Mutating a nanobody against a phage tail terminator

The starting design is a 113-residue nanobody that sits across helices, strands and a loop of its target, the tail terminator of an unclassified Caudoviricetes phage. All structures and outcomes here are predictions from a structural model, plausible but untested by experiment.

Target sequence: MPSISQTQEEILELLRDEFAQPIVEQGVPDISTVKRNGVGDIDPYIAVQFGDLQQGRATSMVGPRGDDYILPIYVQCIAPEVGIARQLQNKILDVMLGAGFPWSGNVRKRPGGGMYTMTNSNSATEAYTFPASFGLTVQFE

Starting nanobody: QVQLVESGGGLVQPGRSLRLSCAASGYDFRKRYVAWYRQAPGKQRELVASIFLKDNKNYADSVKGRFTISRDNGKNTVYLQMNSLKPEDTAVYYCNVNNSDYWGQGTQVTVSS

The predicted pose of the binder on its target:
């Protein structure tokens, strides 16, 4: 029976294997926290954040198994050009939707997301991002 | 939705071997979590073996040492090699990708003297 941290690492391993871009576990970046390379430019990358477990469906009529839990998964691409960001978003959806892991259900899309921009103090756009929110049903015994 | 086709089942004597195959048309599961389950009459479907990235394999205690799960990414196929079969291995065997809600018809394995 894997722990929740094992499931989180398996999700990260799937993303790292599917994407050439770095997979970074971080909260939602903004213009001040976005990852930059050694010359200050933004290279494309994927940010992943796990939320706190949420109670899934209640098990009122079934034995002592208890409730399922939902692991929130937030995945967003960051890229300096909108076309690159869109391509990464499409691949994120293709990889994540329906993905399954040991002792889990499969990943479902949750509401939210959409594109937004990161602009500097001169009102110039430096990056585009497409946040996506997912949920994965997990069981613990 | 994805449907996987199971094959390779049959009627065999105890101690013999079978190799089950799991294939999908039109779906690439080379990097996906794939698992074999089995269901005997009157019992719940139970996990038998699973395979994930970096050859991460898991087996039910009842089959360890006798069954081997493997993947041929060139053929987009997952196998279950079942050796030293026992009557208690009698069941319909199903493969499943990503722990999805979709199940094929399965393949019957019957082990009897």
């Amino acid at each position: 029976m894997p722990s929740i941290s094992q499931t989180q690492e398996e999700i990260l391993e799937l993303l790292r294997d599917e994407f050439a871009q770095p997979i970074v576990e971080q909260g939602v970046p903004d213009i001040s926290t976005v990852k930059r390379n050694g010359v200050g430019d933004i290279d494309p990358y994927i940010a992943v954040q796990f939320g706190d477990l949420q109670q899934g469906r209640a098990t009122s009529m079934v034995g002592p198994r208890g409730d399922d839990y939902i692991l929130p998964i937030y995945v967003q691409c960051i890229a300096p050009e909108v076309g690159i960001a869109r391509q990464l978003q499409n691949k994120i959806l293709d990889v994540m939707l329906g993905a399954g892991f040991p002792w889990s259900g499969n990943v479902r899309k949750r509401p939210g997301g959409g594109m937004y921009t990161m602009t500097n103090s001169n009102s110039a756009t430096e990056a585009y991002t497409f946040p996506a929110s997912f949920g994965l049903t997990v069981q613990f015994e | 939705q994805v449907q996987l086709v199971e094959s390779g089942g049959g009627l065999v004597q105890p101690g013999r071997s079978l190799r089950l195959s799991c294939a999908a048309s039109g779906y690439d599961f080379r990097k996906r979590y794939v698992a074999w389950y089995r269901q005997a009459p009157g019992k719940q479907r139970e996990l038998v073996a699973s395979i994930f990235l970096k050859d991460n394999k898991n087996y039910a205690d009842s089959v360890k040492g006798r069954f081997t799960i493997s993947r041929d990414n060139g053929k987009n196929t997952v196998y279950l090699q079942m050796n030293s079969l026992k009557p208690e291995d009698t069941a319909v065997y199903y493969c499943n990708v990503n722990n999805s809600d979709y199940w094929g018809q399965g393949t019957q394995v019957t082990v009897s003297s």

Residues are numbered sequentially along each chain, not by an antibody scheme. In the binder's CDR1, Lys31 forms a salt bridge with target Asp17, Arg32 hydrogen-bonds to the target backbone at Asp94 and Val95, and Tyr33 lies on target Gly100, Phe101 and Pro102. In CDR2, Phe52 rests against target Glu10 and Phe101, and Leu53 against target Glu13, Leu14 and Asp17. In CDR3, Asn98 hydrogen-bonds to the target backbone at Gly98 and Gly100, and Asn99 does so at Phe101 and Ser104. Each variant is made from the working design, the best so far, and compared with it. Mutations always refer to the binder.

The first variant is F52E, and predicted affinity decreases sharply. The phenylalanine ring lies against target Glu10 and Phe101, whereas the glutamate variant has no reliably predicted pose. Losing an aromatic contact while placing a negative charge beside Glu10 is the likely cause.

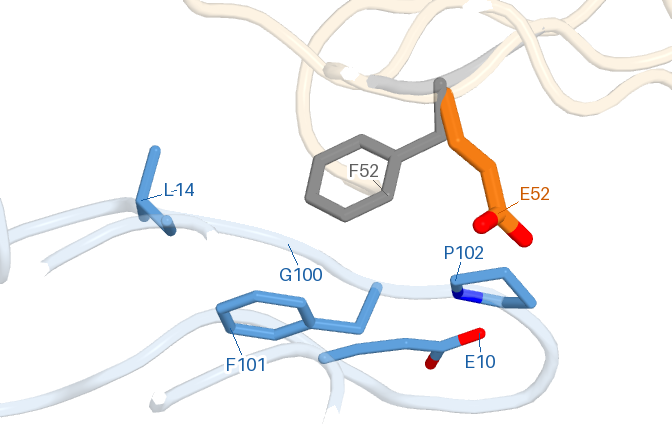
F52E laid onto the earlier pose near target Glu10, Phe101 and Pro102, with the old side chain gray, the new one orange and target residues blue. Only one of the repeated predictions is pictured each time, with dashes for its possible hydrogen bonds; the text goes by what most predictions agree on, which may be fewer bonds.

Combining K31I, R32P and K57I gives a variant predicted to bind far more weakly. Its placement is uncertain. Isoleucine cannot keep Lys31's salt bridge to target Asp17, and proline cannot donate Arg32's hydrogen bonds and may bend the loop. Binder Lys57 has no stable contact to lose, but the three effects cannot be separated.

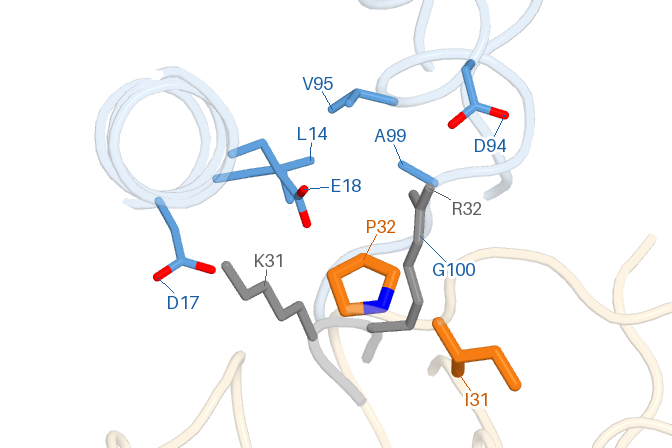
R32P and K31I near target Asp17, Asp94 and Val95.

With K31M, R32Y and D55T, predicted affinity is much lower. Both positive side chains facing target Asp17 and Asp94 become neutral, while binder Asp55 has no lasting contact to begin with. No dependable pose emerges, so it is unclear how the new residues fit or which is responsible.

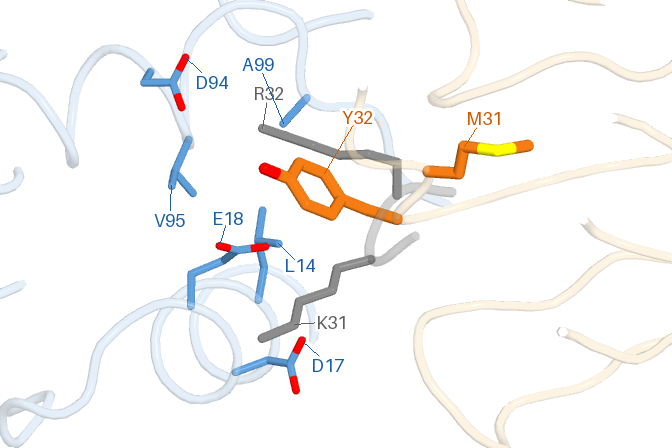
R32Y and K31M beside target Leu14, Asp17, Glu18 and Val95.

The pair K31F and N99D is far inferior by the score. It removes the salt bridge to target Asp17 and alters the asparagine that bonds to the target backbone at Phe101 and Ser104. Aspartate has nearly the shape of asparagine but lacks its hydrogen-bond donor, which may help explain why the nanobody finds no settled position.

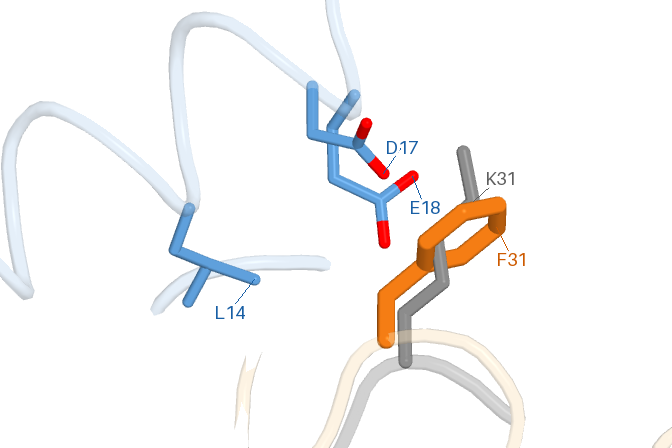
K31F superimposed on the earlier pose, with target Leu14, Asp17 and Glu18.

Together, K54Y and D101S are expected to hurt. Binder Lys54 only grazes target Glu13, and binder Asp101 has no consistent partner, so the contacts do not explain why the pose becomes uncertain. The starting sequence remains the working design.

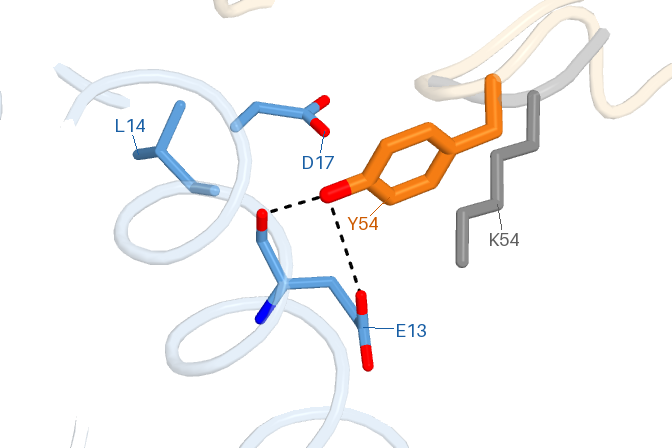
K54Y near target Glu13, Leu14 and Asp17.

Next come K31R and N58Y, and predicted affinity increases. Arginine keeps the salt bridge and packing with target Asp17, though not the lysine's hydrogen bond to its backbone. Position 58 of the binder has no stable contact before or after, leaving the gain unexplained. Both mutations enter the working design.

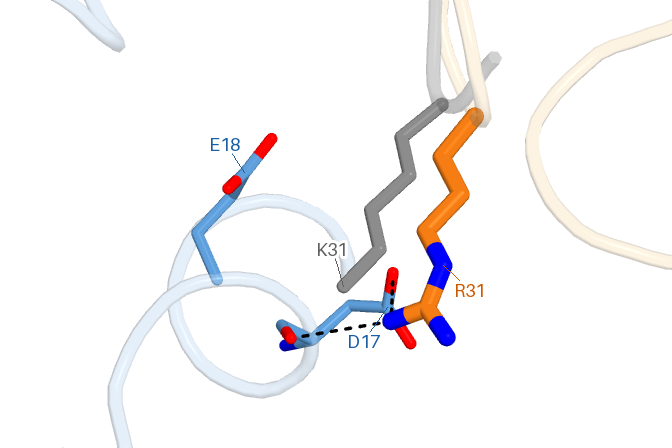
K31R beside target Asp17 and Glu18.

A variant with F29Y, R31I and R32Y is predicted to bind more tightly. Binder Tyr29 lies against target Leu97 and Gly98, where phenylalanine makes no lasting contact. Tyr32 preserves the arginine's hydrogen bond to the backbone of target Val95 and spreads its ring over Leu14, Glu18, Val95 and Ala99. Binder Ile31 and Leu53 both lose touch with target Asp17, but the unchanged Arg30 now forms salt bridges with target Glu18 and Asp94 and leans on Val95.

The loop seems to trade its hold on Asp17 for broader packing and new charge pairs. Ile31 and Tyr32 each appear in an earlier losing variant, a reminder that a combination says little about any one member. All three mutations are carried forward.

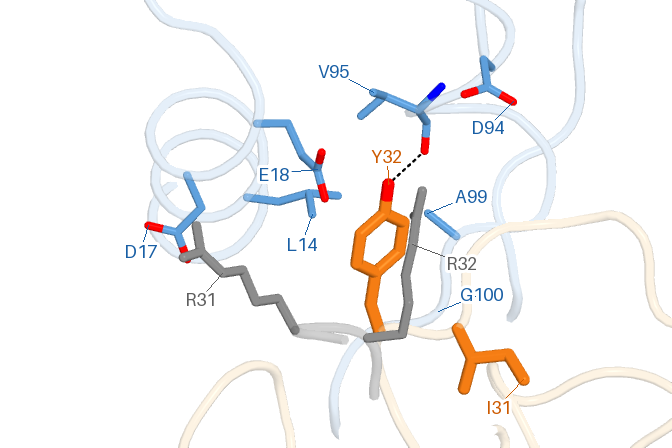
R32Y and R31I among target Leu14, Asp17, Glu18, Val95 and Ala99.

Adding D28T, Y29F and N56K makes predicted affinity lower. Without its hydroxyl, binder residue 29 still touches target Gly98 but no longer Leu97, and binder Asn98 loses its hydrogen bond to target Gly100. Lys56 gains a salt bridge to target Glu13, while residue 28 stays out of contact. The losses may outweigh the new charge pair, and the variant is dropped.

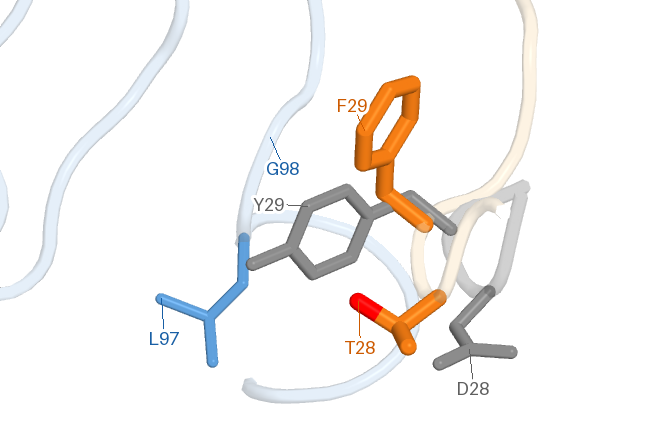
Y29F and D28T with target Leu97 and Gly98.

The combination Y29W, R30I and N99D is expected to hurt greatly. It yields no trustworthy pose. Isoleucine cannot replace Arg30's salt bridges to target Glu18 and Asp94, and tryptophan may be too bulky beside target Leu97. Aspartate again puts a charge where binder Asn99 bonds to the target backbone, in a contact that now extends to Gly105 and Asn106.

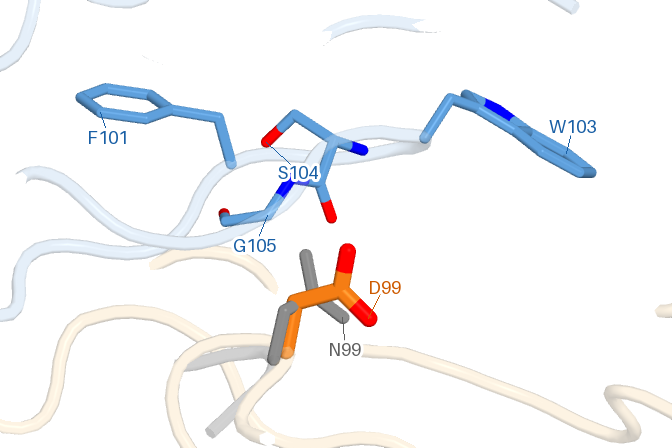
N99D laid onto the earlier pose, near target Phe101, Ser104 and Gly105.

Under L53F and N98K, predicted affinity decreases steeply. Binder Asn98 fits closely against target Gly98, Ala99 and Gly100, and a long, charged lysine probably cannot reproduce its hydrogen bonds. Phenylalanine also adds bulk where Leu53 meets target Glu13. With the complex poorly defined, either could be responsible.

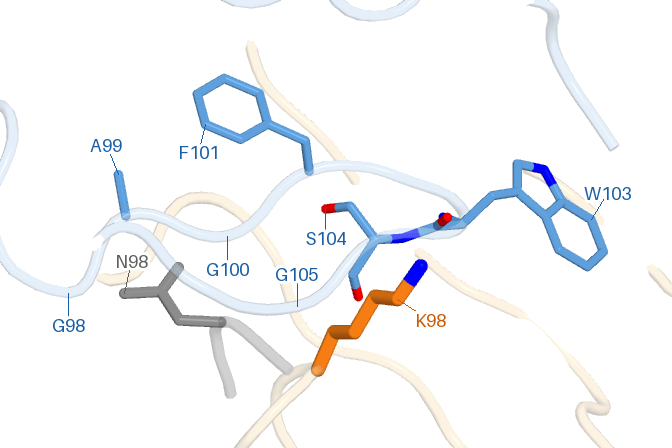
N98K overlaid on the earlier pose, with target Gly98, Ala99 and Gly100.

The single mutation Y58V is far inferior by the score. Although binder Tyr58 has no stable contact when first introduced, it rests on target Trp103 in the current working design. Valine loses that contact, and binder Leu47 parts from Trp103 too. In CDR3, Asn98 gains a backbone hydrogen bond to target Asn106 but loses its bond to Gly100, and Asn99 comes off target Gly105. The large ring appears to steady the interface well beyond its own contact, so Tyr58 stays.

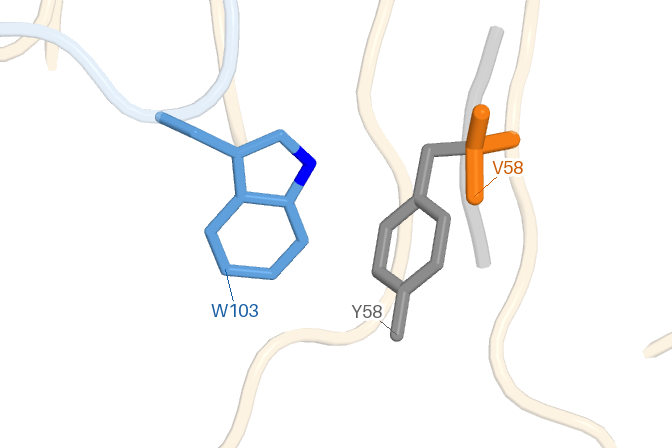
Y58V beside target Trp103.

A variant carrying R30H, F52S and N98E is predicted to bind much more weakly. Mostly neutral histidine is a poor substitute for arginine at target Glu18 and Asp94. Serine is too small to cover target Glu10, Phe101 and Pro102 as Phe52 does, and glutamate lacks the donor group of Asn98. Any of these could account for the absence of a clear pose.

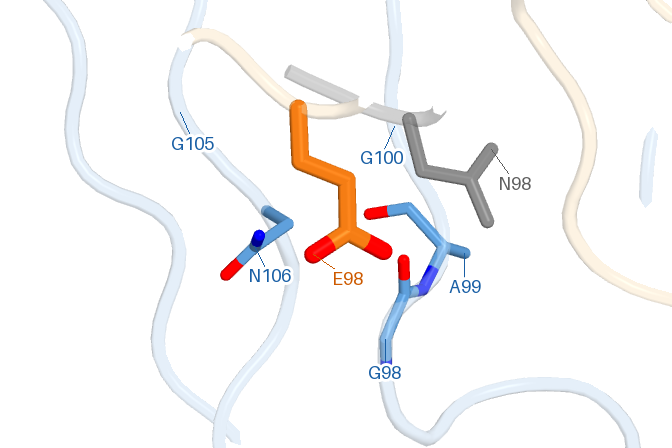
N98E placed on the earlier pose, near target Gly98, Gly100 and Asn106.

For Y33H, N56K and D101E, predicted affinity is far lower. Histidine offers a smaller, more polar ring to target Gly100, Phe101 and Pro102. Binder Asp101 by now has a salt bridge to target Arg108, which the longer glutamate might disturb, whereas Asn56 only brushes target Glu10. The variant cannot be placed reliably, so these remain inferences.

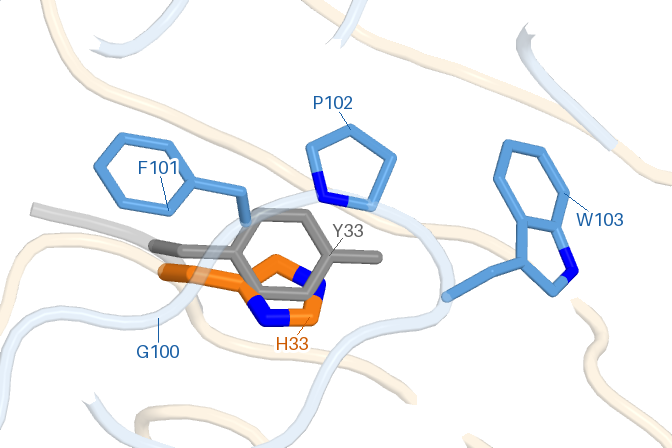
Y33H with target Gly100, Phe101, Pro102 and Trp103.

Introducing Y29E, Y33H and L53F is expected to hurt severely. The tyrosines lying on target Leu97 and Gly98 and on Gly100 through Pro102 are both replaced, and the leucine beside target Glu13 is enlarged. No convincing pose results. Y33H and L53F each recur here in a losing variant, which casts suspicion on them without isolating either.

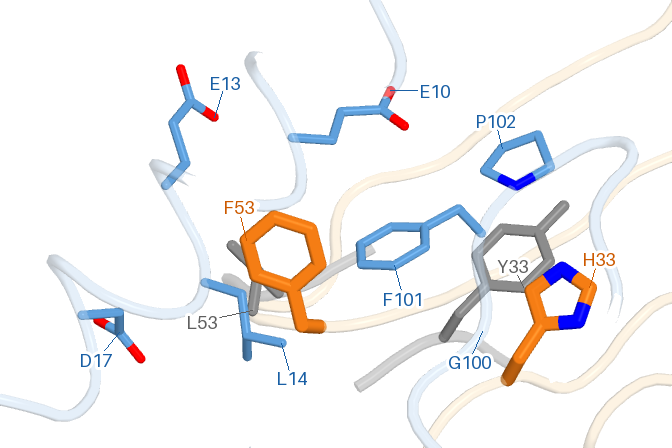
L53F and Y33H near target Glu13, Leu14, Phe101 and Pro102.

With Y27N, Y33G and F52W, predicted affinity decreases greatly. Binder residue 27 loses its faint touch on target Gly98, and glycine vacates target Gly100, Phe101 and Pro102, which Trp52 now covers. Binder Asn56 and Tyr58 gain hydrogen bonds to target Glu10, and Tyr58 reaches Pro102. However, Tyr29 leaves target Leu97 and Gly98, and Arg30 leaves target Val95. The gains in CDR2 apparently fail to repay the losses in CDR1, and the working design is unchanged.

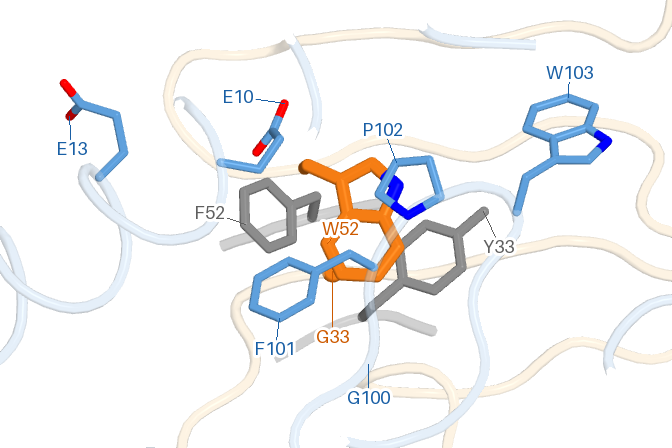
F52W and Y33G with target Glu10, Gly100, Phe101 and Pro102.

On its own, N56K is superior by the score. Where asparagine hardly reaches target Glu10, the longer, positive lysine forms salt bridges with both Glu10 and Glu13, which lie about one helical turn apart. The mutation is kept. Its benefit here suggests that the two earlier variants containing it suffer from their other mutations.

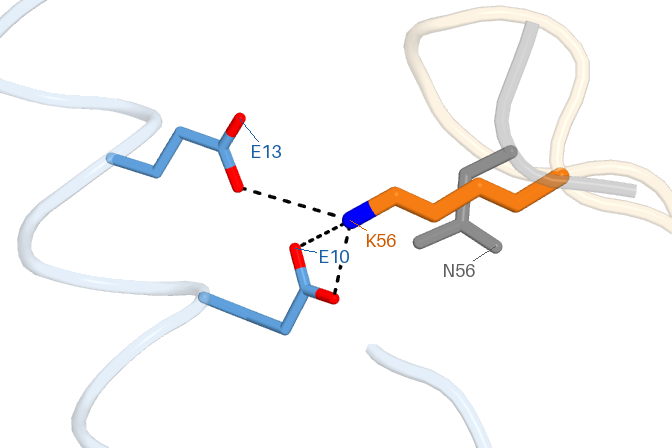
N56K beside target Glu10 and Glu13.

This working design is the best overall, and it is predicted to bind far more tightly than the start, with a confidently modelled interface. Its differences from the start are F29Y, K31I, R32Y, N56K and N58Y.

Final nanobody: QVQLVESGGGLVQPGRSLRLSCAASGYDYRIYYVAWYRQAPGKQRELVASIFLKDKKYYADSVKGRFTISRDNGKNTVYLQMNSLKPEDTAVYYCNVNNSDYWGQGTQVTVSS

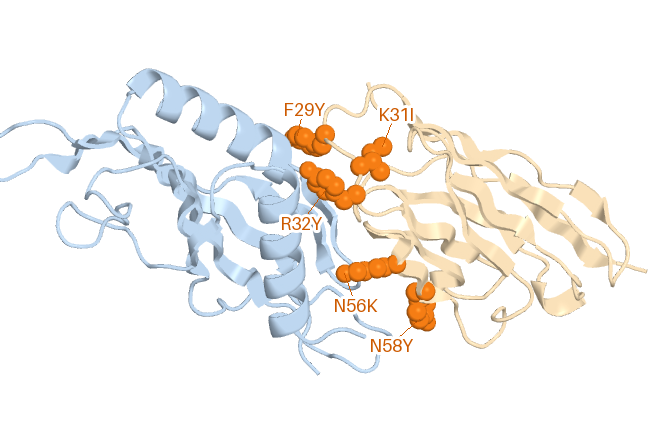
The whole final complex, with the target pale blue, the binder pale orange and side chains that differ from the start as orange spheres.

Against this target, the predictions favor positive side chains facing the acidic helices: binder Arg30 at target Glu18 and Asp94, Lys54 at Glu13 and Asp17, and Lys56 at Glu10 and Glu13. Binder Asp101 supplies the opposite pairing with target Arg108, while position 31 can do without a charge in the remodelled CDR1.

They also favor aromatic rings over the target's nonpolar patches: binder Tyr29 on target Leu97, Tyr32 on Leu14 and Ala99, Tyr33 and Phe52 on Phe101 and Pro102, and Tyr58, with framework Leu47, on Trp103. Along the target backbone from Gly98 to Asn106, they favor the short, neutral amides of binder Asn98 and Asn99.

The clearest things to avoid in the binder are an acid at 52 and a small side chain such as valine at 58, each tested alone. Charges at 98 or 99, smaller residues at 33, phenylalanine at 53 and loss of Arg30 also fare poorly in the predictions, though that evidence comes only from combined mutations.